Side-chain swaps in a nanobody against a bacterial methyltransferase

The target was a bacterial methyltransferase: MIELDSAALAVVARLAAFGQENDARMDDRSRKMLNLEPPTAELLYLLVTGARRRRVLEIGTSNGYSAVWLAHALRETDGQPLVTVEYSPDKAGQARANLRAASLQDWAQVIEGDATQVCAAVTGPFDCVFFDADRVSAPQQLAHLLPKLTADALLVADNALSHPDEIAGYLAAVDATRQFDTTIVPVGKGLHIARRRRVA

The starting nanobody, numbered sequentially along its chain: QWQLVESGGGLVQAGGSLRLSCTASGFTPNIYYMGWYRQTAGNEREWVAFIKPNGNTLYADSVKGRFTISRDNAKNTVYLQMNSLKPEDTAVYYCAAFRLSTMKLRGYWGQGTPVTVSS

The two are predicted to dock like this:
């Protein structure tokens, strides 16, 4: 069992319940929160803490559910604040408020805007990237990020089993680099994990 | 007060060429990334090309070798030279300008210029 601080635990519990209720009511995908399932968020936390990631980029903040998990993990590794990107000003505002309610506002920086533009302009290096937004754009985002990754970078992408056609371009782009060991973990909607091989 | 204005779109036969222009006003574009996206009906905007303030260029795989992005700082203009056009290049092309400062993205979009490539 992962021991989160009581404030963070209260926030992630509330956001998990709200996300399920909201997404069950909404027909429009842009109004859905599309949060990770709790077991997937726990695995993501353990990947970041276990591999001692210290410089994480998240693409797709939504209302901040995964950002709370990642920010908490980065505090545990004594890393840098999470960089997380959200296109919707309303969702970005919710994410900032939720990070503050979790007492993690100093461990995350929410950037509002287009994720491909942020990936092109952001300064690295990153030792971990979590792709959790538009899967069709993810290959282009990877292309911008690849020269900004550490030698042992960890790439994580959600929905690897639930949306095989949408993620196919990203999976092919990772394989085309010839630089990563990859697997798909059948947790939640499927979690693709890629770890950059160390160069001898 | 700021503005990005695209021009140069139109109808062209497959294998042909077009040159798109995007002129910036109300800000100084030479410290910005400038670039192009395109959009077909019912789809999200797809990145095409960026040019950095230092002049380095970046291209989507679908256009590498066929498209060239360039800028003229004296005219506050960015260009997209599109050669060997294919029917799948048919889209509305949008100019974009952006920079990231202290984790705050400042970004601008044009209104788009349509390009149709007939087979």
């Amino acid at each position: 069992m992962i021991e989160l601080d009581s404030a963070a635990l209260a926030v992630v519990a509330r956001l998990a319940a709200f996300g399920q209720e909201n997404d069950a009511r909404m027909d429009d995908r842009s109004r859905k929160m599309l949060n990770l399932e709790p077991p997937t968020a726990e695995l993501l936390y353990l990947l970041v803490t276990g591999a001692r990631r210290r410089r994480v980029l998240e693409i797709g903040t939504s209302n901040g559910y995964s950002a709370v998990w990642l920010a908490h993990a980065l505090r545990e590794t004594d890393g840098q604040p999470l960089v997380t990107v959200e296109y919707s000003p309303d969702k970005a505002g919710q994410a900032r408020a939720n990070l503050r309610a979790a007492s993690l506002q100093d461990w995350a920086q929410v950037i509002e805007g287009d994720a491909t533009q942020v990936c092109a302009a952001v300064t690295g290096p990153f030792d971990c990237v979590f792709f959790d937004a538009d899967r069709v754009s993810a290959p282009q985002q990877l292309a911008h990020l690849l020269p900004k990754l550490t030698a042992d970078a960890l790439l994580v992408a959600d929905n690897a089993l639930s949306h095989p056609d949408e993620i196919a371009g990203y999976l092919a782009a990772v394989d085309a680099t010839r630089q990563f060991d990859t697997t798909i973990v059948p947790v939640g909607k499927g979690l693709h994990i890629a770890r950059r091989r160390r160069v001898a | 007060q700021w503005q990005l204005v695209e021009s140069g779109g139109g109808l062209v036969q497959a294998g042909g060429s077009l040159r798109l222009s995007c002129t910036a006003s109300g800000f100084t574009p030479n410290i910005y990334y400038m670039g192009w996206y395109r959009q077909t009906a019912g789809n999200e905007r797809e990145w095409v090309a960026f040019i950095k303030p230092n002049g380095n260029t970046l291209y989507a795989d679908s256009v590498k070798g066929r498209f060239t992005i360039s800028r003229d700082n004296a005219k506050n203009t960015v260009y997209l030279q599109m050669n060997s056009l294919k029917p799948e290049d048919t889209a509305v092309y949008y100019c974009a300008a952006f920079r990231l400062s202290t984790m705050k993205l400042r970004g601008y979009w044009g209104q788009g210029t349509p390009v149709t490539v007939s087979s």

All structures and effects described here were predicted by a model rather than measured, and real binding may differ.

The first variant, pairing F98Y with L105F in the nanobody's CDR3, was likely a major setback. F98 had rested against the target's helical residues Q117, A120 and A121, and L105 against target G113, Q117 and V118. With both side chains enlarged, the nanobody could not be placed reliably. Crowding was a plausible cause, though neither swap could be blamed alone.

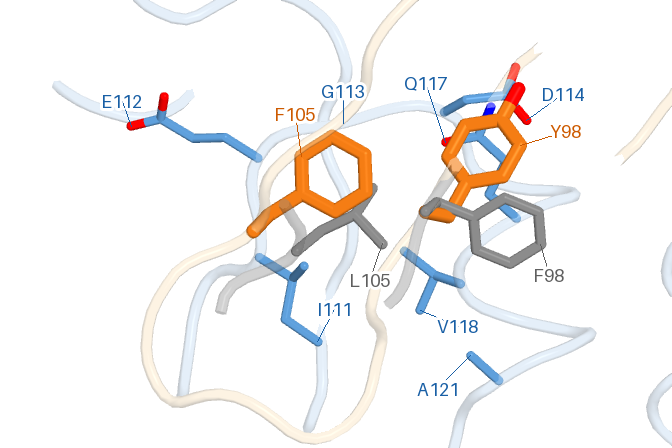
F98Y and L105F overlaid on the earlier pose near target G113, Q117, V118 and A121, with old side chains gray, new ones orange and target residues blue. The close-ups each come from a single predicted structure, whose polar contacts are dashed; only those that persist from model to model count as bonds in the text.

The predicted consequence of F98L alone was greatly weakened binding. Leucine kept the position hydrophobic, yet no dependable binding mode emerged. This suggested that the target helix needed the broad, flat ring over its small alanines.

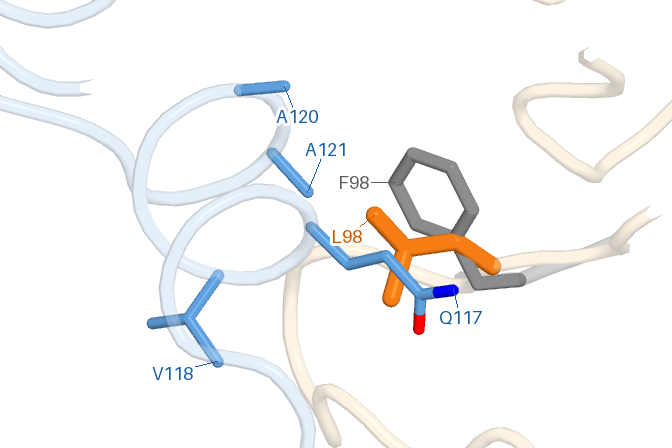
F98L overlaid on the earlier pose, with target Q117, V118, A120 and A121.

As a result of F50W and F98A, much of the predicted affinity was lost. F50, in CDR2, had covered target T116, Q117, A120 and H144, sharing a helix with the nanobody's F98. Enlarging one ring while removing the other left the complex uncertain.

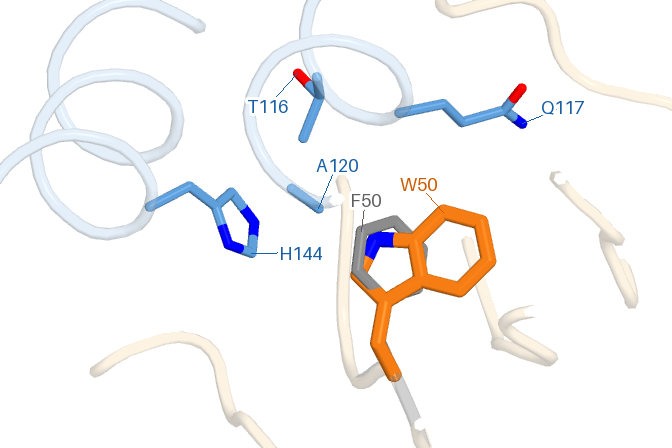
F50W overlaid on the earlier pose, with target T116, Q117, A120 and H144.

L58H with L100T was likely a large step backward. L58 in CDR2 had touched target H144, while L100 in CDR3 had sat on a hydrophobic patch of target I111, A121 and V122. The variant found no convincing position, perhaps because more polar side chains replaced that packing poorly. The starting design remained the current lead.

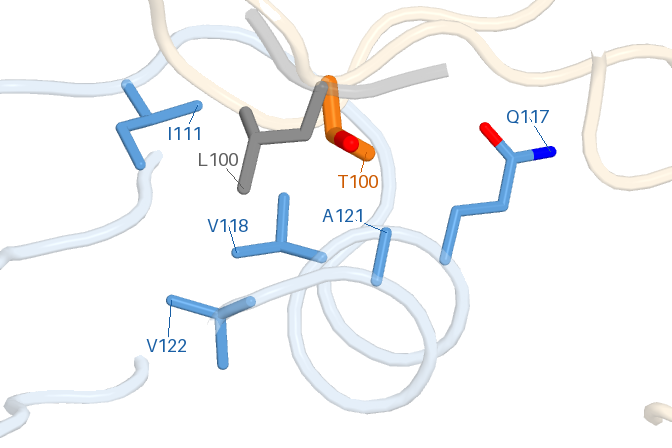
L100T overlaid on the earlier pose, with target I111, A121 and V122.

The expected consequence of N30S and G107S was strengthened binding. Position 30, in CDR1, had no lasting target contact before or after. In CDR3, S107 formed a hydrogen bond to target Q117, where glycine had offered no side chain, and a backbone hydrogen bond appeared between nanobody W47 and target Q140. The serine's bond was a reasonable explanation, but the swaps were not separated. Both were carried into the current lead.

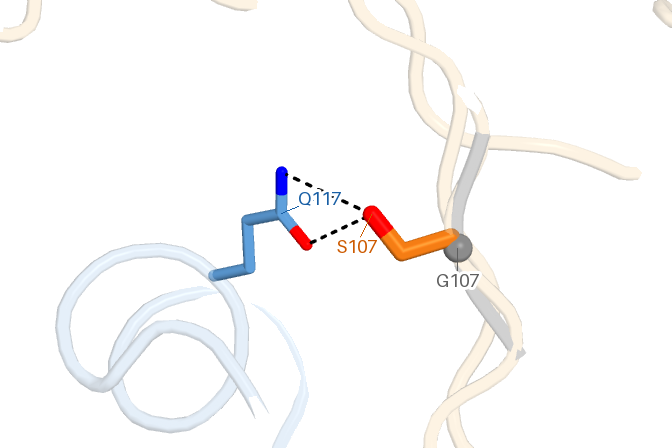
G107S beside target Q117.

With F98N and M103Y, computed affinity fell steeply. M103, in CDR3, had lain across the target's strand residues V83, Q109 and I111. The variant put a bulky ring there while removing the ring at position 98, and no trustworthy arrangement remained to show which mattered more.

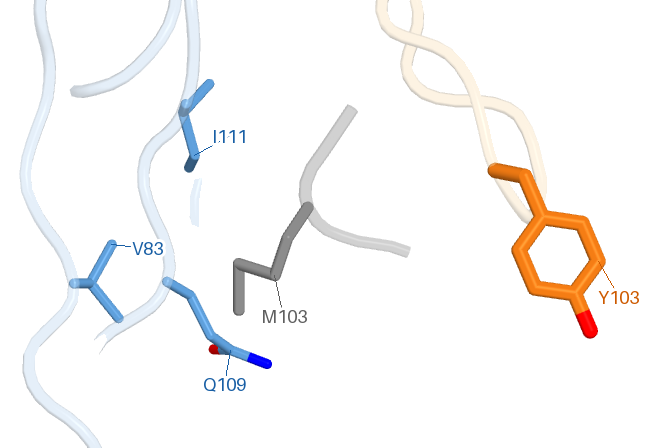
M103Y overlaid on the earlier pose, with target V83, Q109 and I111.

F98N by itself was likely a severe setback. It unsettled the modelled complex without any help from M103Y, whose own effect stayed unknown. A small polar amide was presumably a poor cover for the methyl groups of target A120 and A121.

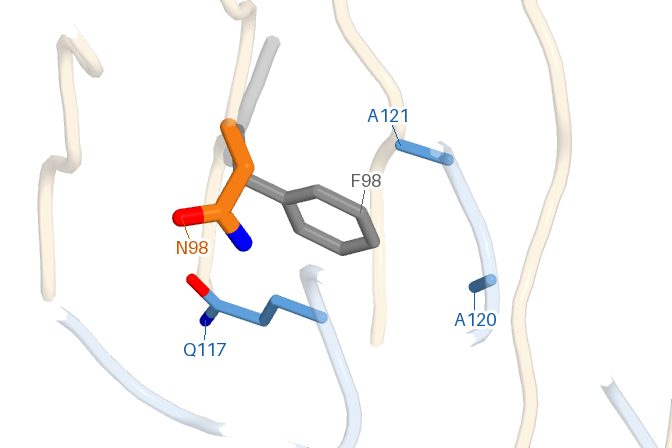
F98N overlaid on the earlier pose, with target Q117, A120 and A121.

The modelled consequence of F50S and L100K was much weaker binding, with no reliable placement. Serine removed the ring that had met target T116, A120 and H144, and lysine brought a charge to the position facing nonpolar target I111, A121 and V122. Either could have accounted for the loss.

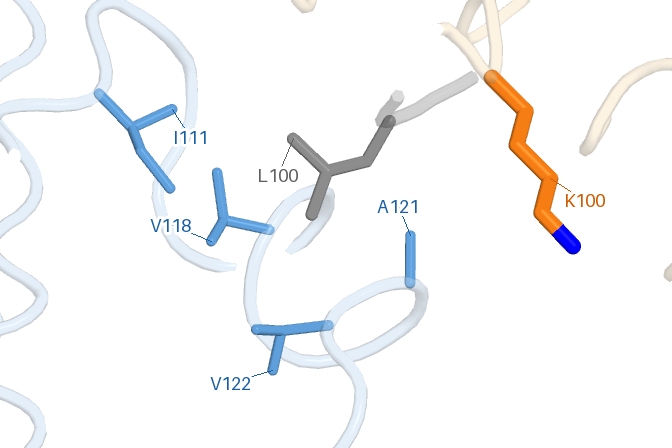
L100K overlaid on the earlier pose, with target I111, V118, A121 and V122.

As a result of T102S, predicted affinity was gained. Neither threonine nor serine at this CDR3 position touched the target consistently, so the contacts did not explain the gain. The swap joined the current lead.

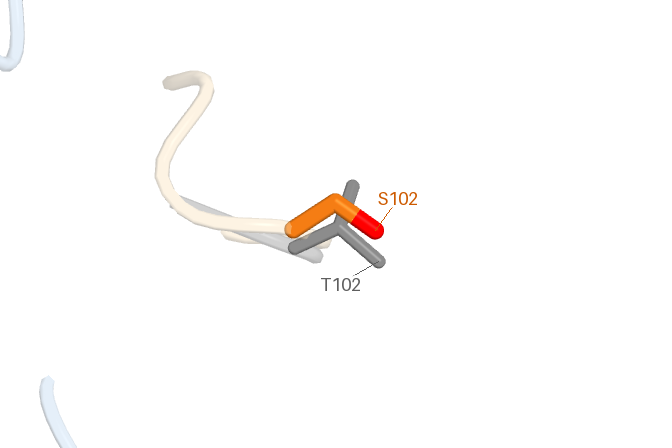
T102S, with no target residue near enough to draw.

Y33I with M103G was likely a setback. In CDR1, isoleucine still lay against target A120 and A121 but lacked the tyrosine's hydrogen bond to the A120 backbone. G103 only grazed target Q109, V110 and I111, giving up methionine's packing on the strands. Nanobody K52 also came near target K148, bringing two positive charges together. Any of these changes might have contributed.

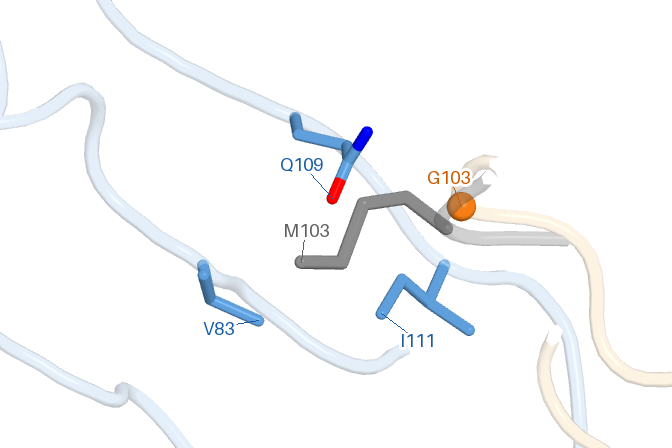
M103G beside target V83, Q109 and I111.

The computed consequence of P29F was stronger binding. This CDR1 position made no persistent contact with the target in either form. Replacing a rigid proline may have helped the loop settle, but the contacts offered no explanation. F29 was kept in the current lead.

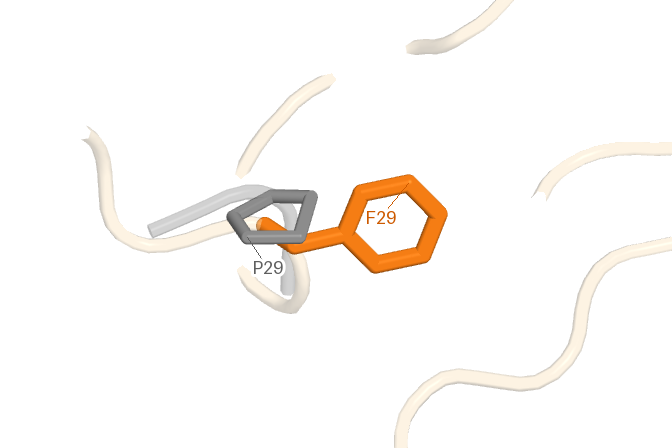
P29F, with no target residue within drawing range.

Through L100W and L105N, a great deal of expected affinity was lost. The two leucines had covered a largely nonpolar stretch including target I111, V118, A121 and V122. With one much bulkier and the other polar, no credible complex formed, possibly reflecting a mismatch in both shape and chemistry.

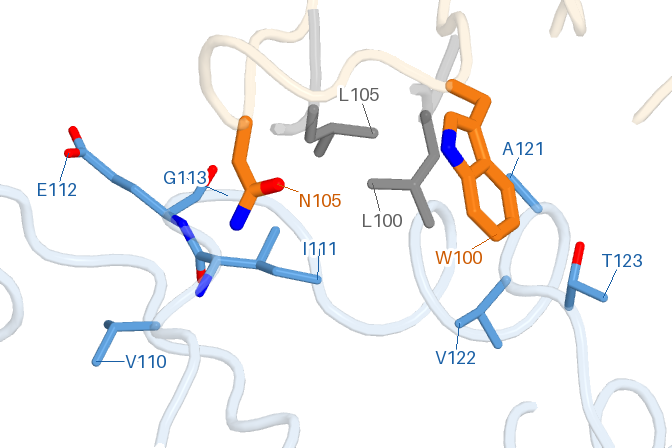
L100W and L105N overlaid on the earlier pose, with target I111, G113, A121 and V122.

F50N was likely a major setback. Asparagine made a hydrogen bond to target H144 but surrendered the ring's packing against target T116, Q117, A120 and H144. Elsewhere, nanobody Y33 lost its bond to the target A120 backbone, and nanobody Y37 lost both its bond and its packing with target D114. The ring therefore seemed to steady the wider interface in a way one polar contact could not.

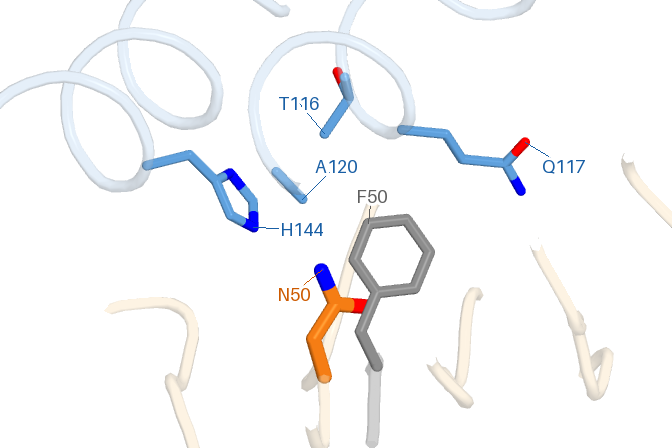
F50N beside target T116, Q117, A120 and H144.

The predicted consequence of L105Y was sharply weakened binding. Tyrosine retained leucine's contacts with target G113, Q117 and V118, reached target I111 and E112, and hydrogen-bonded to Q117. However, nanobody M103 no longer packed against target I111, nor nanobody Y37 against target D114. The larger ring apparently made its contacts at the expense of other residues.

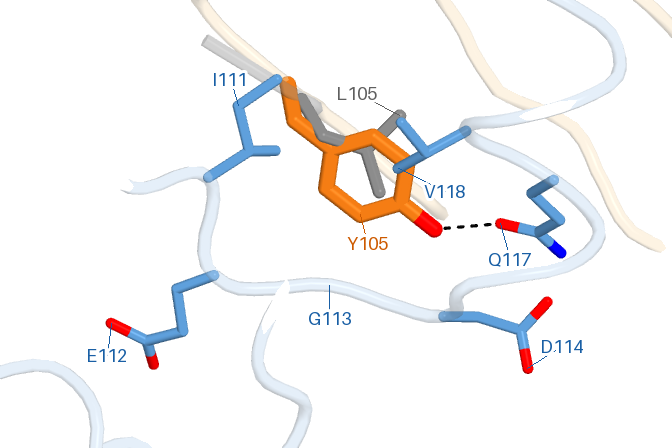
L105Y beside target I111, E112, G113, D114, Q117 and V118.

As a result of F98Y and L100W, modelled affinity dropped far below that of the current lead. Both original residues had touched target A121, and enlarging them together left the nanobody without a well-defined position. Limited room was a possible reason, although neither swap was tested alone.

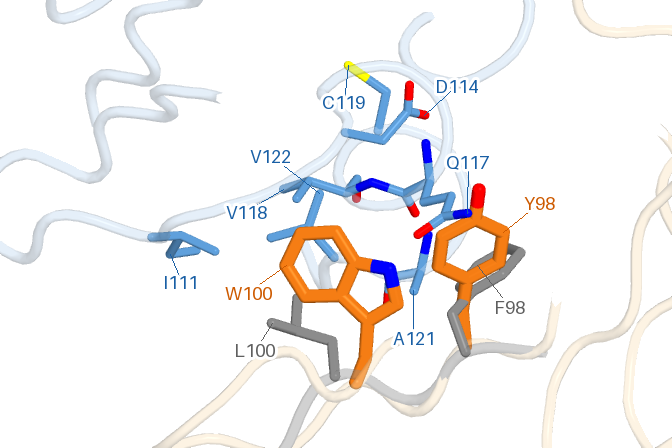
F98Y and L100W overlaid on the earlier pose, with target I111, Q117, A121 and V122.

Y33H with S107G was likely a large setback. Histidine preserved the packing on target A120 and A121 and the bond to the A120 backbone, and nanobody L58 gained a contact with target A143. Glycine, however, lost the hydrogen bond to target Q117. That fitted the earlier gain when S107 arrived, but a cost from histidine could not be excluded.

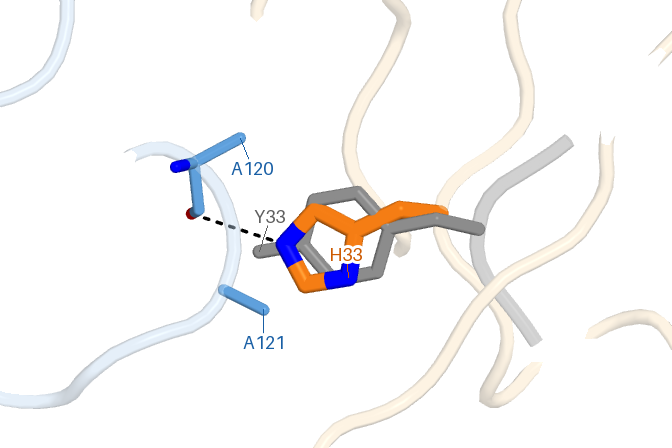
Y33H beside target A120 and A121.

The expected consequence of M103L was roughly preserved binding. Leucine met target V83, Q109 and I111 just as methionine had, suggesting that either aliphatic side chain suited this surface. The current lead kept methionine.

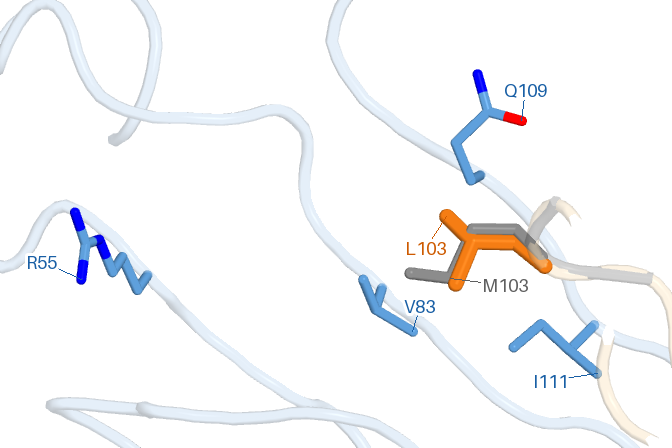
M103L beside target R55, V83, Q109 and I111.

The best design carried P29F, N30S, T102S and G107S, had a confidently modelled interface, and was predicted to be far better than the start: QWQLVESGGGLVQAGGSLRLSCTASGFTFSIYYMGWYRQTAGNEREWVAFIKPNGNTLYADSVKGRFTISRDNAKNTVYLQMNSLKPEDTAVYYCAAFRLSSMKLRSYWGQGTPVTVSS

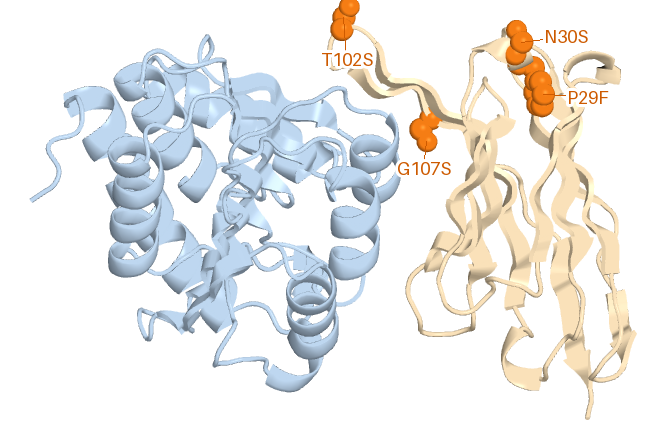
The whole final complex, with the target pale blue, the nanobody pale orange and side chains that differ from the start as orange spheres.

Overall, the predictions favored a binder that covered the target's T116 to A121 helix and the nearby strands with closely fitted hydrophobic side chains. On the nanobody, that meant phenylalanine at 50 and 98, leucine at 105, and methionine or leucine at 103, all supported by single swaps. Leucine at 100 also appeared important, though it was only changed in pairs. Around this core, the favored design had hydrogen bonds from Y33 to the target A120 backbone, Y37 to target D114, R45 to target Y87 and S107 to target Q117, while its W47 and L58 rested on target H144. Away from direct contact, the predictions preferred F29 and S102. Nanobody E44 stayed near the like-charged target D134, a possible repulsion that went untested.

The predictions argued against replacing either central phenylalanine with a small polar residue, reducing F98 to leucine, or enlarging L105 to tyrosine. Less directly, they disfavored bulk, polarity or charge at 100 and glycine at 103. A new hydrogen bond accompanied a predicted gain where it supplemented the hydrophobic core, and a loss where existing packing was given up for it.